The target is a DNA-binding transcriptional MerR regulator from Actinomycetes.

Target sequence: MRIGELARLAQLSPKAIRRYEALGLVAPERHSNGFREYDEHTVRLVREIRSLNRLGIPVEETRPFLDCLATGGEHVDDCPASLAEYQRTIDALTAEIDALTARRDALTDRLREAAHRHSSTRTLPWPTAVSALRPSSGGDGTTRPTERTPHKPTESKESR

Starting binder sequence: NLSGLTPEQLRNDPRFRALVRRFRRNLRAGEPGSIERIVDAFLDALDDLVEEDGFPAYEEAERVIAEAL

Modelled complex:
């Protein structure tokens, strides 16, 4: 198949596939007349690289996973080098989550403190939705706004 | 850049036409063992003119390569 069809099957741009080729991760079949073709095995390799990259593994670090398949692994992660790369990526993501959590907590503290000052004055308060005594607080009439809320984490908050 | 051009616009684009003329000239002047290198040089020059969604440009380049070989 040609690079255009490979790109469509792998859901990548032709330029991204050219980059993978330049990094030595994939290679076309070259005919004696200079014609370039890609096979179904290459479709698999490109899809695996894309999948790993979407998990946060840099494209240039995907070589151990491809080497694992080349040495007879059934899965890209059947080899110790693959697991080591997973662990490094997990550690990097964990560090980023911790940094974002600290930033969110700092903003939450500032909002709580500012909202407390606004509820202690007789000037016009800021919009009820931001008041720490949450707008009535939210149509409930009770607790907390102050608390720890307010914005949205998107769902991914989960975890460590 | 050449991203977003139709095949007709590409065939008429001065930058794309210059690449095609250089490619064809190099094929005529090159040794048989240099064909892969001449094709690679053409695609490398195209890579510099295209952003991520340049499918028509690569398809047109492949058509030019197929006609020349």
């Amino acid at each position: 198949m040609r690079i255009g069809e490979l790109a469509r099957l792998a859901q990548l741009s032709p330029k991204a596939i050219r980059r993978y080729e330049a990094l030595g991760l994939v290679a076309p079949e070259r005919h004696s007349n200079g014609f370039r073709e890609y096979d179904e095995h290459t479709v698999r390799l490109v899809r695996e690289i894309r999948s790993l990259n979407r998990l946060g593994i840099p494209v240039e670090e995907t070589r151990p996973f491809l080497d694992c398949l080349a040495t007879g692994g059934e899965h890209v992660d059947d080899c110790p080098a693959s697991l080591a790369e997973y662990q490094r990526t997990i550690d990097a993501l964990t560090a980023e989550i911790d940094a974002l959590t600290a930033r969110r907590d700092a903003l939450t503290d500032r909002l709580r403190e500012a909202a407390h000052r606004h509820s202690s004055t007789r000037t016009l308060p800021w919009p009820t939705a931001v008041s720490a005594l949450r707008p009535s607080s939210g149509g409930d009439g009770t607790t907390r706004p102050t608390e720890r809320t307010p914005h949205k984490p998107t769902e991914s908050k989960e975890s460590r | 850049n050449l991203s977003g051009l139709t095949p007709e616009q590409l065939r008429n684009d001065p930058r794309f036409r210059a690449l095609v003329r250089r490619f064809r000239r190099n094929l005529r002047a090159g040794e048989p063992g240099s064909i892969e290198r001449i094709v690679d040089a053409f695609l490398d020059a195209l890579d510099d003119l295209v952003e991520e969604d340049g499918f028509p440009a690569y398809e047109e380049a492949e058509r030019v390569i197929a006609e020349a070989l």

All structures and outcomes here come from computed predictions, not from measurements of binding.

The first trial makes Asp44Tyr in helix 3 of the binder. The starting design has no reliable placement on the target, so none of its residues has assignable contacts. The variant ranks lower. It is not reliably placed either, leaving the cost of this acid-to-aromatic change unexplained.

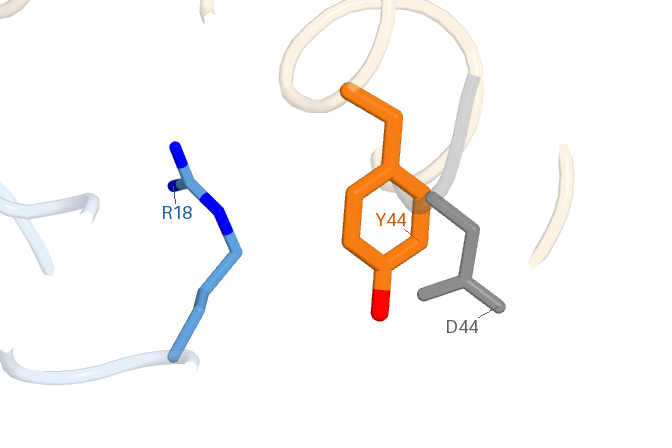
Asp44Tyr is shown with target Arg18, with the old side chain gray, the new one orange and the target residue blue. In every panel, a dashed line is a polar contact in that particular model; the description keeps to bonds found in a majority of the models.

Trial 2 combines Asp40Gln in helix 3 with Glu59Gln in helix 4, turning two acids into neutral amides. Predicted affinity falls. Lost negative charge may matter, but the binding mode remains uncertain and the two effects cannot be separated.

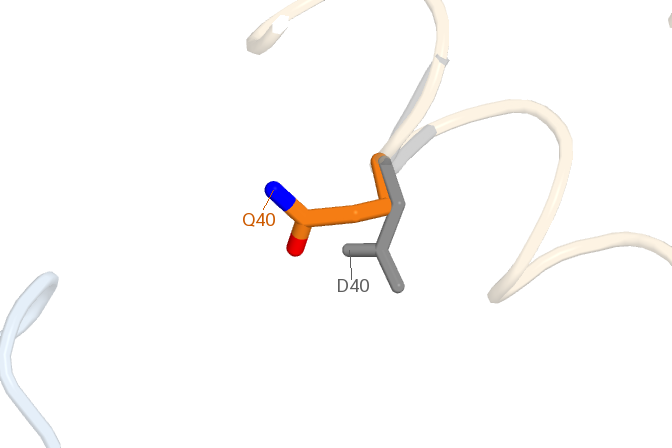
Asp40Gln is shown with the old binder overlaid on the new pose and no target residue close enough to draw.

Glu36Lys, in trial 3, reverses a charge on helix 3. This design ranks below the parent sequence, and there are no dependable contacts to say why.

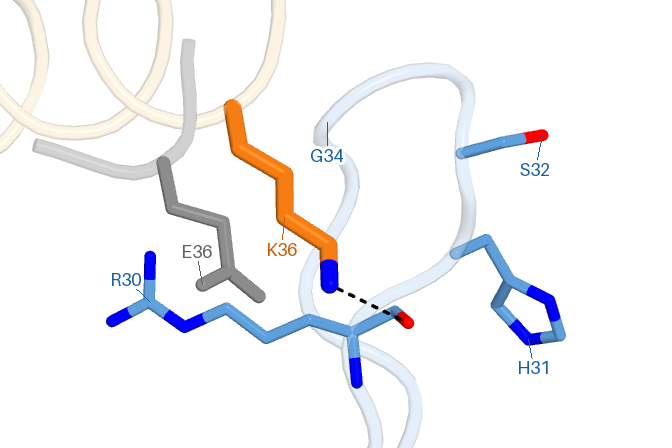
Glu36Lys appears with target Arg30, His31, Ser32 and Gly34.

In trial 4, Glu52Thr replaces a loop acid with a shorter, neutral side chain. The ranking is essentially unchanged, so the substitution is not kept. Thr52 only grazes target Ser13, probably too lightly to matter.

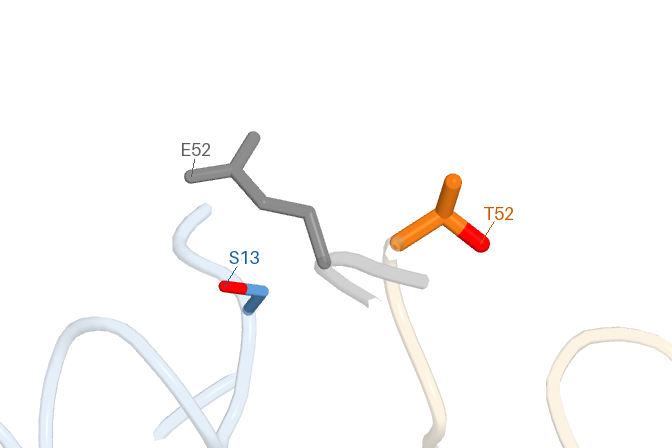
Glu52Thr appears with target Ser13.

Trial 5 lengthens an acid on helix 3 with Asp47Glu and trims the loop side chain with Glu52Ala. The pair ranks lower. With the binder's position unresolved, neither substitution can be singled out.

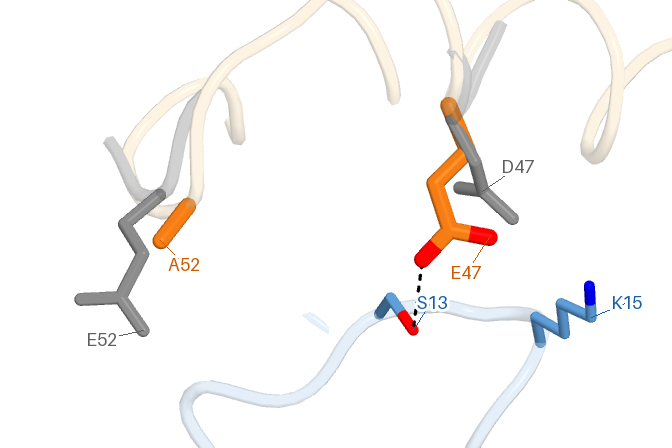
Asp47Glu and Glu52Ala are shown with target Ser13 and Lys15, the old binder overlaid on the new pose.

Trial 6, Tyr58Arg, exchanges an aromatic ring on helix 4 for a positive charge. Predicted affinity falls, and no trustworthy interface emerges to account for it.

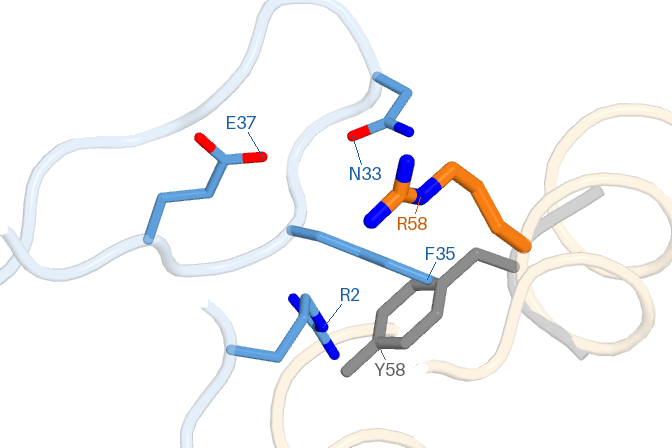
Tyr58Arg is shown with target Arg2, Asn33, Phe35 and Glu37, the old binder overlaid on the new pose.

Phe55Asp in helix 4 and Leu69Phe at the binder's C-terminus make up trial 7. Together they rank lower. Putting a charge in place of a hydrophobic ring could be costly, but that substitution is not tested alone and the placement stays uncertain.

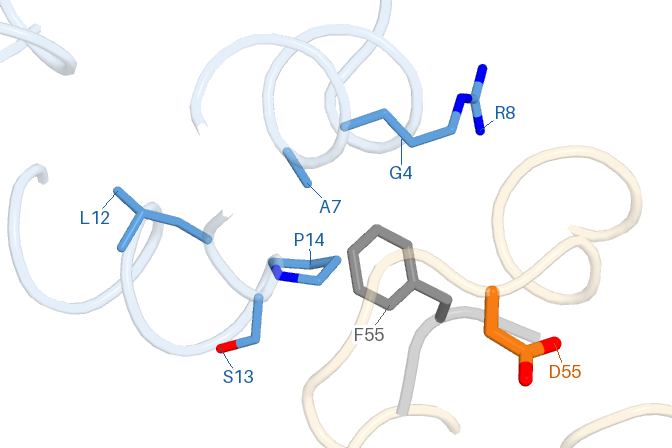
Phe55Asp appears with target Gly4, Ala7, Arg8, Leu12, Ser13 and Pro14.

Trial 8 puts a larger, aromatic side chain on helix 3 with Leu43Tyr. Predicted affinity holds about level. The binder still finds no definite site, and the parent sequence stays.

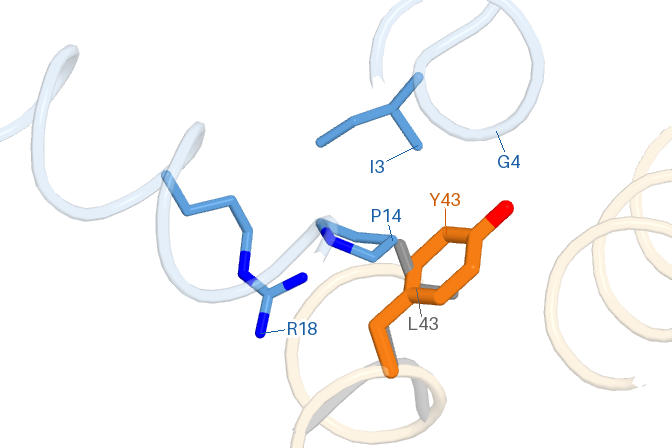
Leu43Tyr is shown with target Ile3, Gly4, Pro14 and Arg18, the old binder overlaid on the new pose.

In trial 9, Glu62Val swaps an acid on helix 4 for a branched hydrophobic residue. The variant ranks lower. No reliable contacts explain this, though valine's weaker preference for helices may contribute.

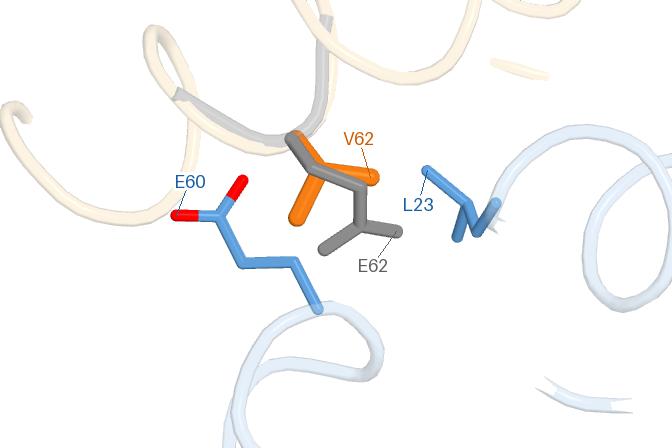
Glu62Val is shown with target Leu23 and Glu60, the old binder overlaid on the new pose.

Trial 10, Asp40Trp, replaces a small acid on helix 3 with a bulky indole. Predicted affinity falls, so the starting design remains the parent sequence. The geometry is too uncertain to distinguish lost charge from added bulk as the cause.

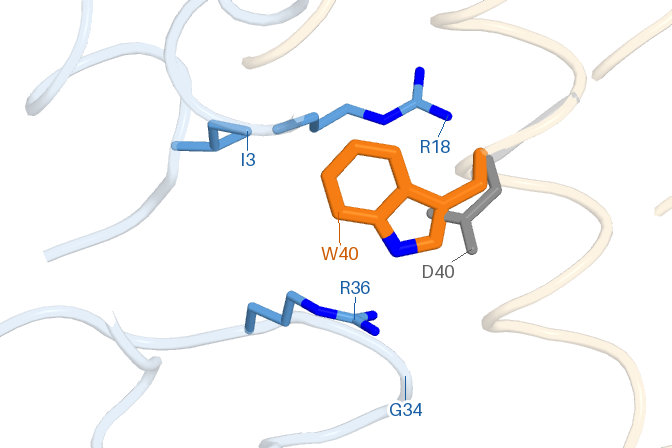
Asp40Trp is shown with target Ile3, Arg18, Gly34 and Arg36, the old binder overlaid on the new pose.

Trial 11 makes Ile35Pro near the beginning of helix 3, where the isoleucine has no assignable partner. Predicted affinity rises sharply, and this variant becomes the parent sequence. The binder now has a defined position, with Pro35 resting against Asn33 in a target loop. Proline restricts the backbone and is well tolerated in a helix's first turn, so it may help by setting the local shape as well as through that contact.

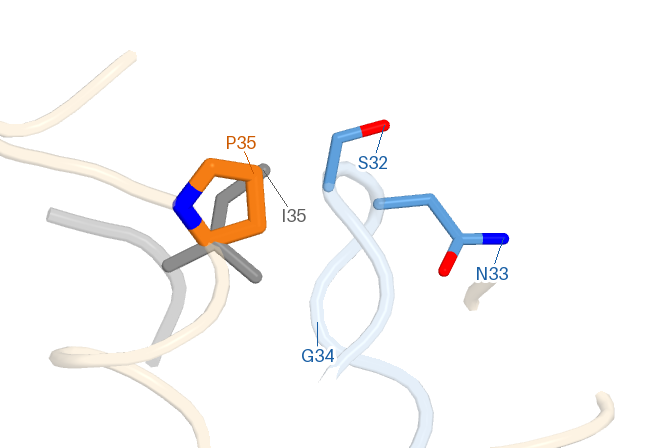
Ile35Pro appears with target Ser32, Asn33 and Gly34.

Trial 12 is Phe55Ile on helix 4, where the parent's ring lies against target Ala7, Arg8, Ser13 and Pro14. The design ranks higher and is carried forward. Ile55 keeps target Ala7, Arg8 and Pro14, gives up Ser13 and adds Gly4. Elsewhere, binder Glu36 gains packing and a salt bridge with target Arg30, and binder Asp47 settles against target Lys15. Binder Val39, Leu43 and Glu62 lose their respective contacts with target Gly34, Arg36 and Ile3. A more compact hydrophobic side chain plausibly fits this patch better and lets the binder shift its seating.

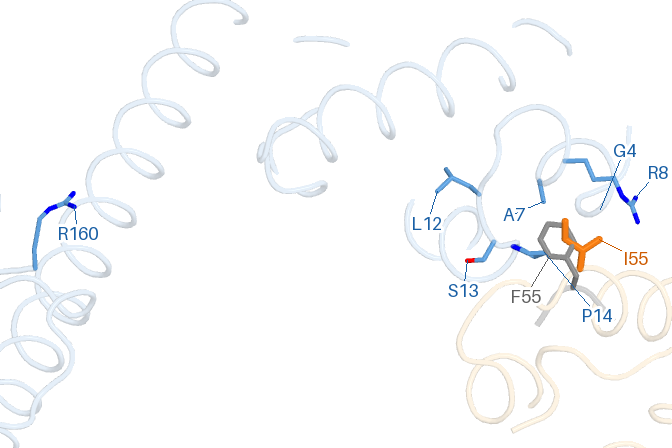
Phe55Ile appears with target Gly4, Ala7, Arg8, Leu12, Ser13, Pro14 and Arg160.

Trial 13 pairs Glu36Ile with Ile38Pro in helix 3. Binder Glu36 lies against target Arg30 and Gly34 and forms a salt bridge with that arginine, while binder Ile38 has no consistent target partner. Predicted affinity rises, and both substitutions join the parent sequence. Ile36 only brushes target Arg30, His31, Ser32 and Gly34, and Pro38 makes no lasting contact. However, binder Pro35 now reaches target Ser32, binder Val39 regains target Gly34, and binder Glu62 meets target Phe35. Reshaping the start of helix 3 may improve the surrounding fit enough to outweigh the lost salt bridge, though neither substitution can take the credit alone.

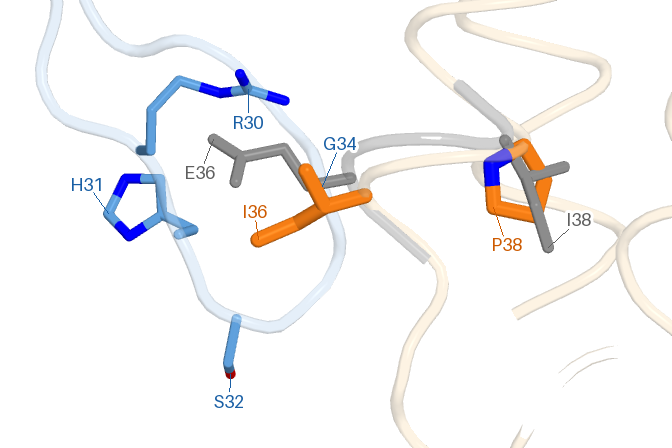
Glu36Ile and Ile38Pro appear with target Arg30, His31, Ser32 and Gly34.

In trial 14, Asp40Leu replaces a helix 3 acid that forms salt bridges with Arg30 and Arg36 on the target's strands. The variant ranks far lower. It no longer has a reliable placement, probably because leucine cannot pair with either arginine. A need for negative charge here also fits the earlier glutamine and tryptophan variants, although those came from a parent with no defined interface.

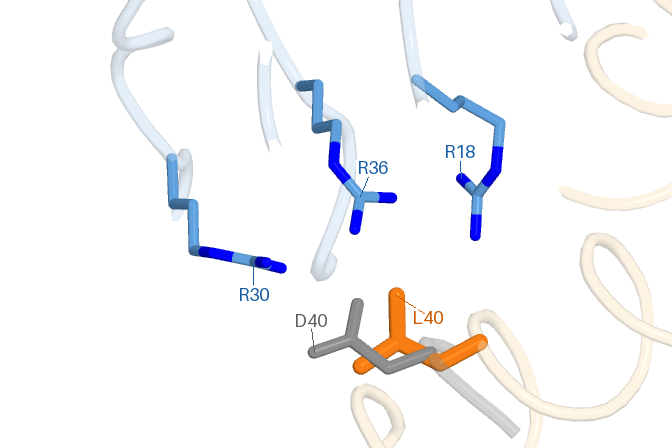
Asp40Leu appears with target Arg18, Arg30 and Arg36.

Trial 15 combines Asp47Asn in helix 3 with Ile55Ala in helix 4. Binder Asp47 has a backbone hydrogen bond with target Lys15, plus packing and a salt bridge with target Arg18. Binder Ile55 covers target Gly4, Ala7, Arg8 and Pro14. Predicted affinity falls steeply. Asn47 retains only the hydrogen bond, Ala55 reaches only target Pro14, and binder Glu59 loses its packing against target Gly4. The missing charge pair and the reduced hydrophobic cover are both likely costs, but their shares are unknown.

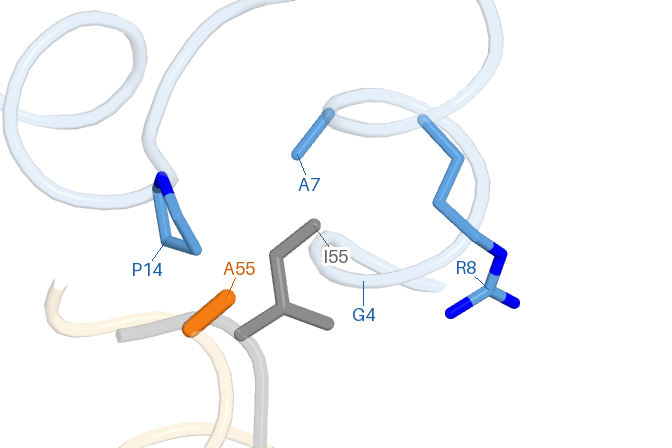
Ile55Ala appears with target Gly4, Ala7, Arg8 and Pro14.

Trial 16 makes Ala66Glu on helix 4, where the alanine sits against target Phe35. This design ranks far below the parent sequence, and its position on the target becomes uncertain. A methyl group suits close contact with an aromatic ring, whereas glutamate probably crowds the site and is costly to remove from water.

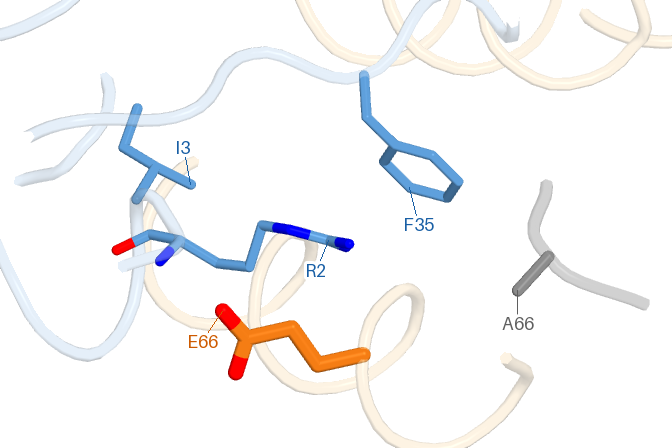
Ala66Glu is shown with target Arg2, Ile3 and Phe35, the variant overlaid on the earlier design's pose.

The best design overall comes from trial 13 and carries Ile35Pro, Glu36Ile, Ile38Pro and Phe55Ile. It ranks far higher than the start and has a confidently predicted interface.

Final binder sequence: NLSGLTPEQLRNDPRFRALVRRFRRNLRAGEPGSPIRPVDAFLDALDDLVEEDGIPAYEEAERVIAEAL

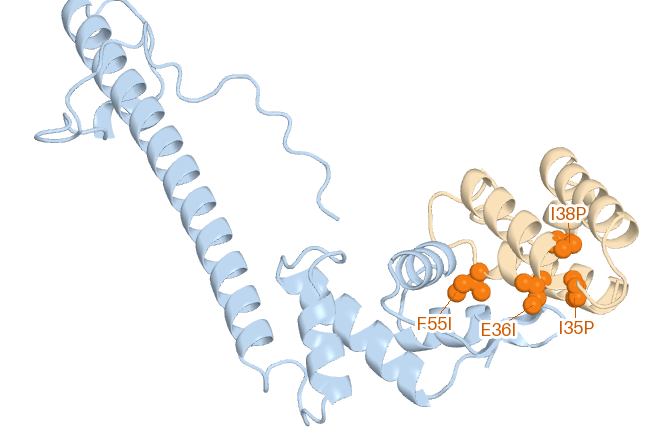
The whole final complex is shown with the target pale blue, the binder pale orange and the side chains that differ from the start as orange spheres.

Against this target, the predictions favor acids facing its arginines. Binder Asp40 pairs with target Arg30 and Arg36, binder Asp44 and Asp47 with target Arg18, and binder Glu59 with target Arg8. Position 40 has the strongest support, while the salt bridge from position 36 appears dispensable, at least alongside Ile38Pro. Binder Asp47 and Val50 add backbone hydrogen bonds with target Lys15.

The predictions also favor hydrophobic side chains of matched size. Isoleucine at binder position 55 suits the patch formed by target Gly4, Ala7, Arg8 and Pro14, and a small alanine at 66 joins binder Glu62 and Ile65 around target Phe35. Binder Leu43 and Tyr58 lie against target Arg18. Proline at binder position 35, the substitution with the largest predicted gain, meets the target's Ser32 and Asn33 loop, with binder Val39 and Leu69 touching target Gly34 and Asn33 respectively. The changes to avoid, by these predictions, are removing the acid at 40, placing a long charged residue at 66, and neutralizing 47 while shrinking 55 to alanine.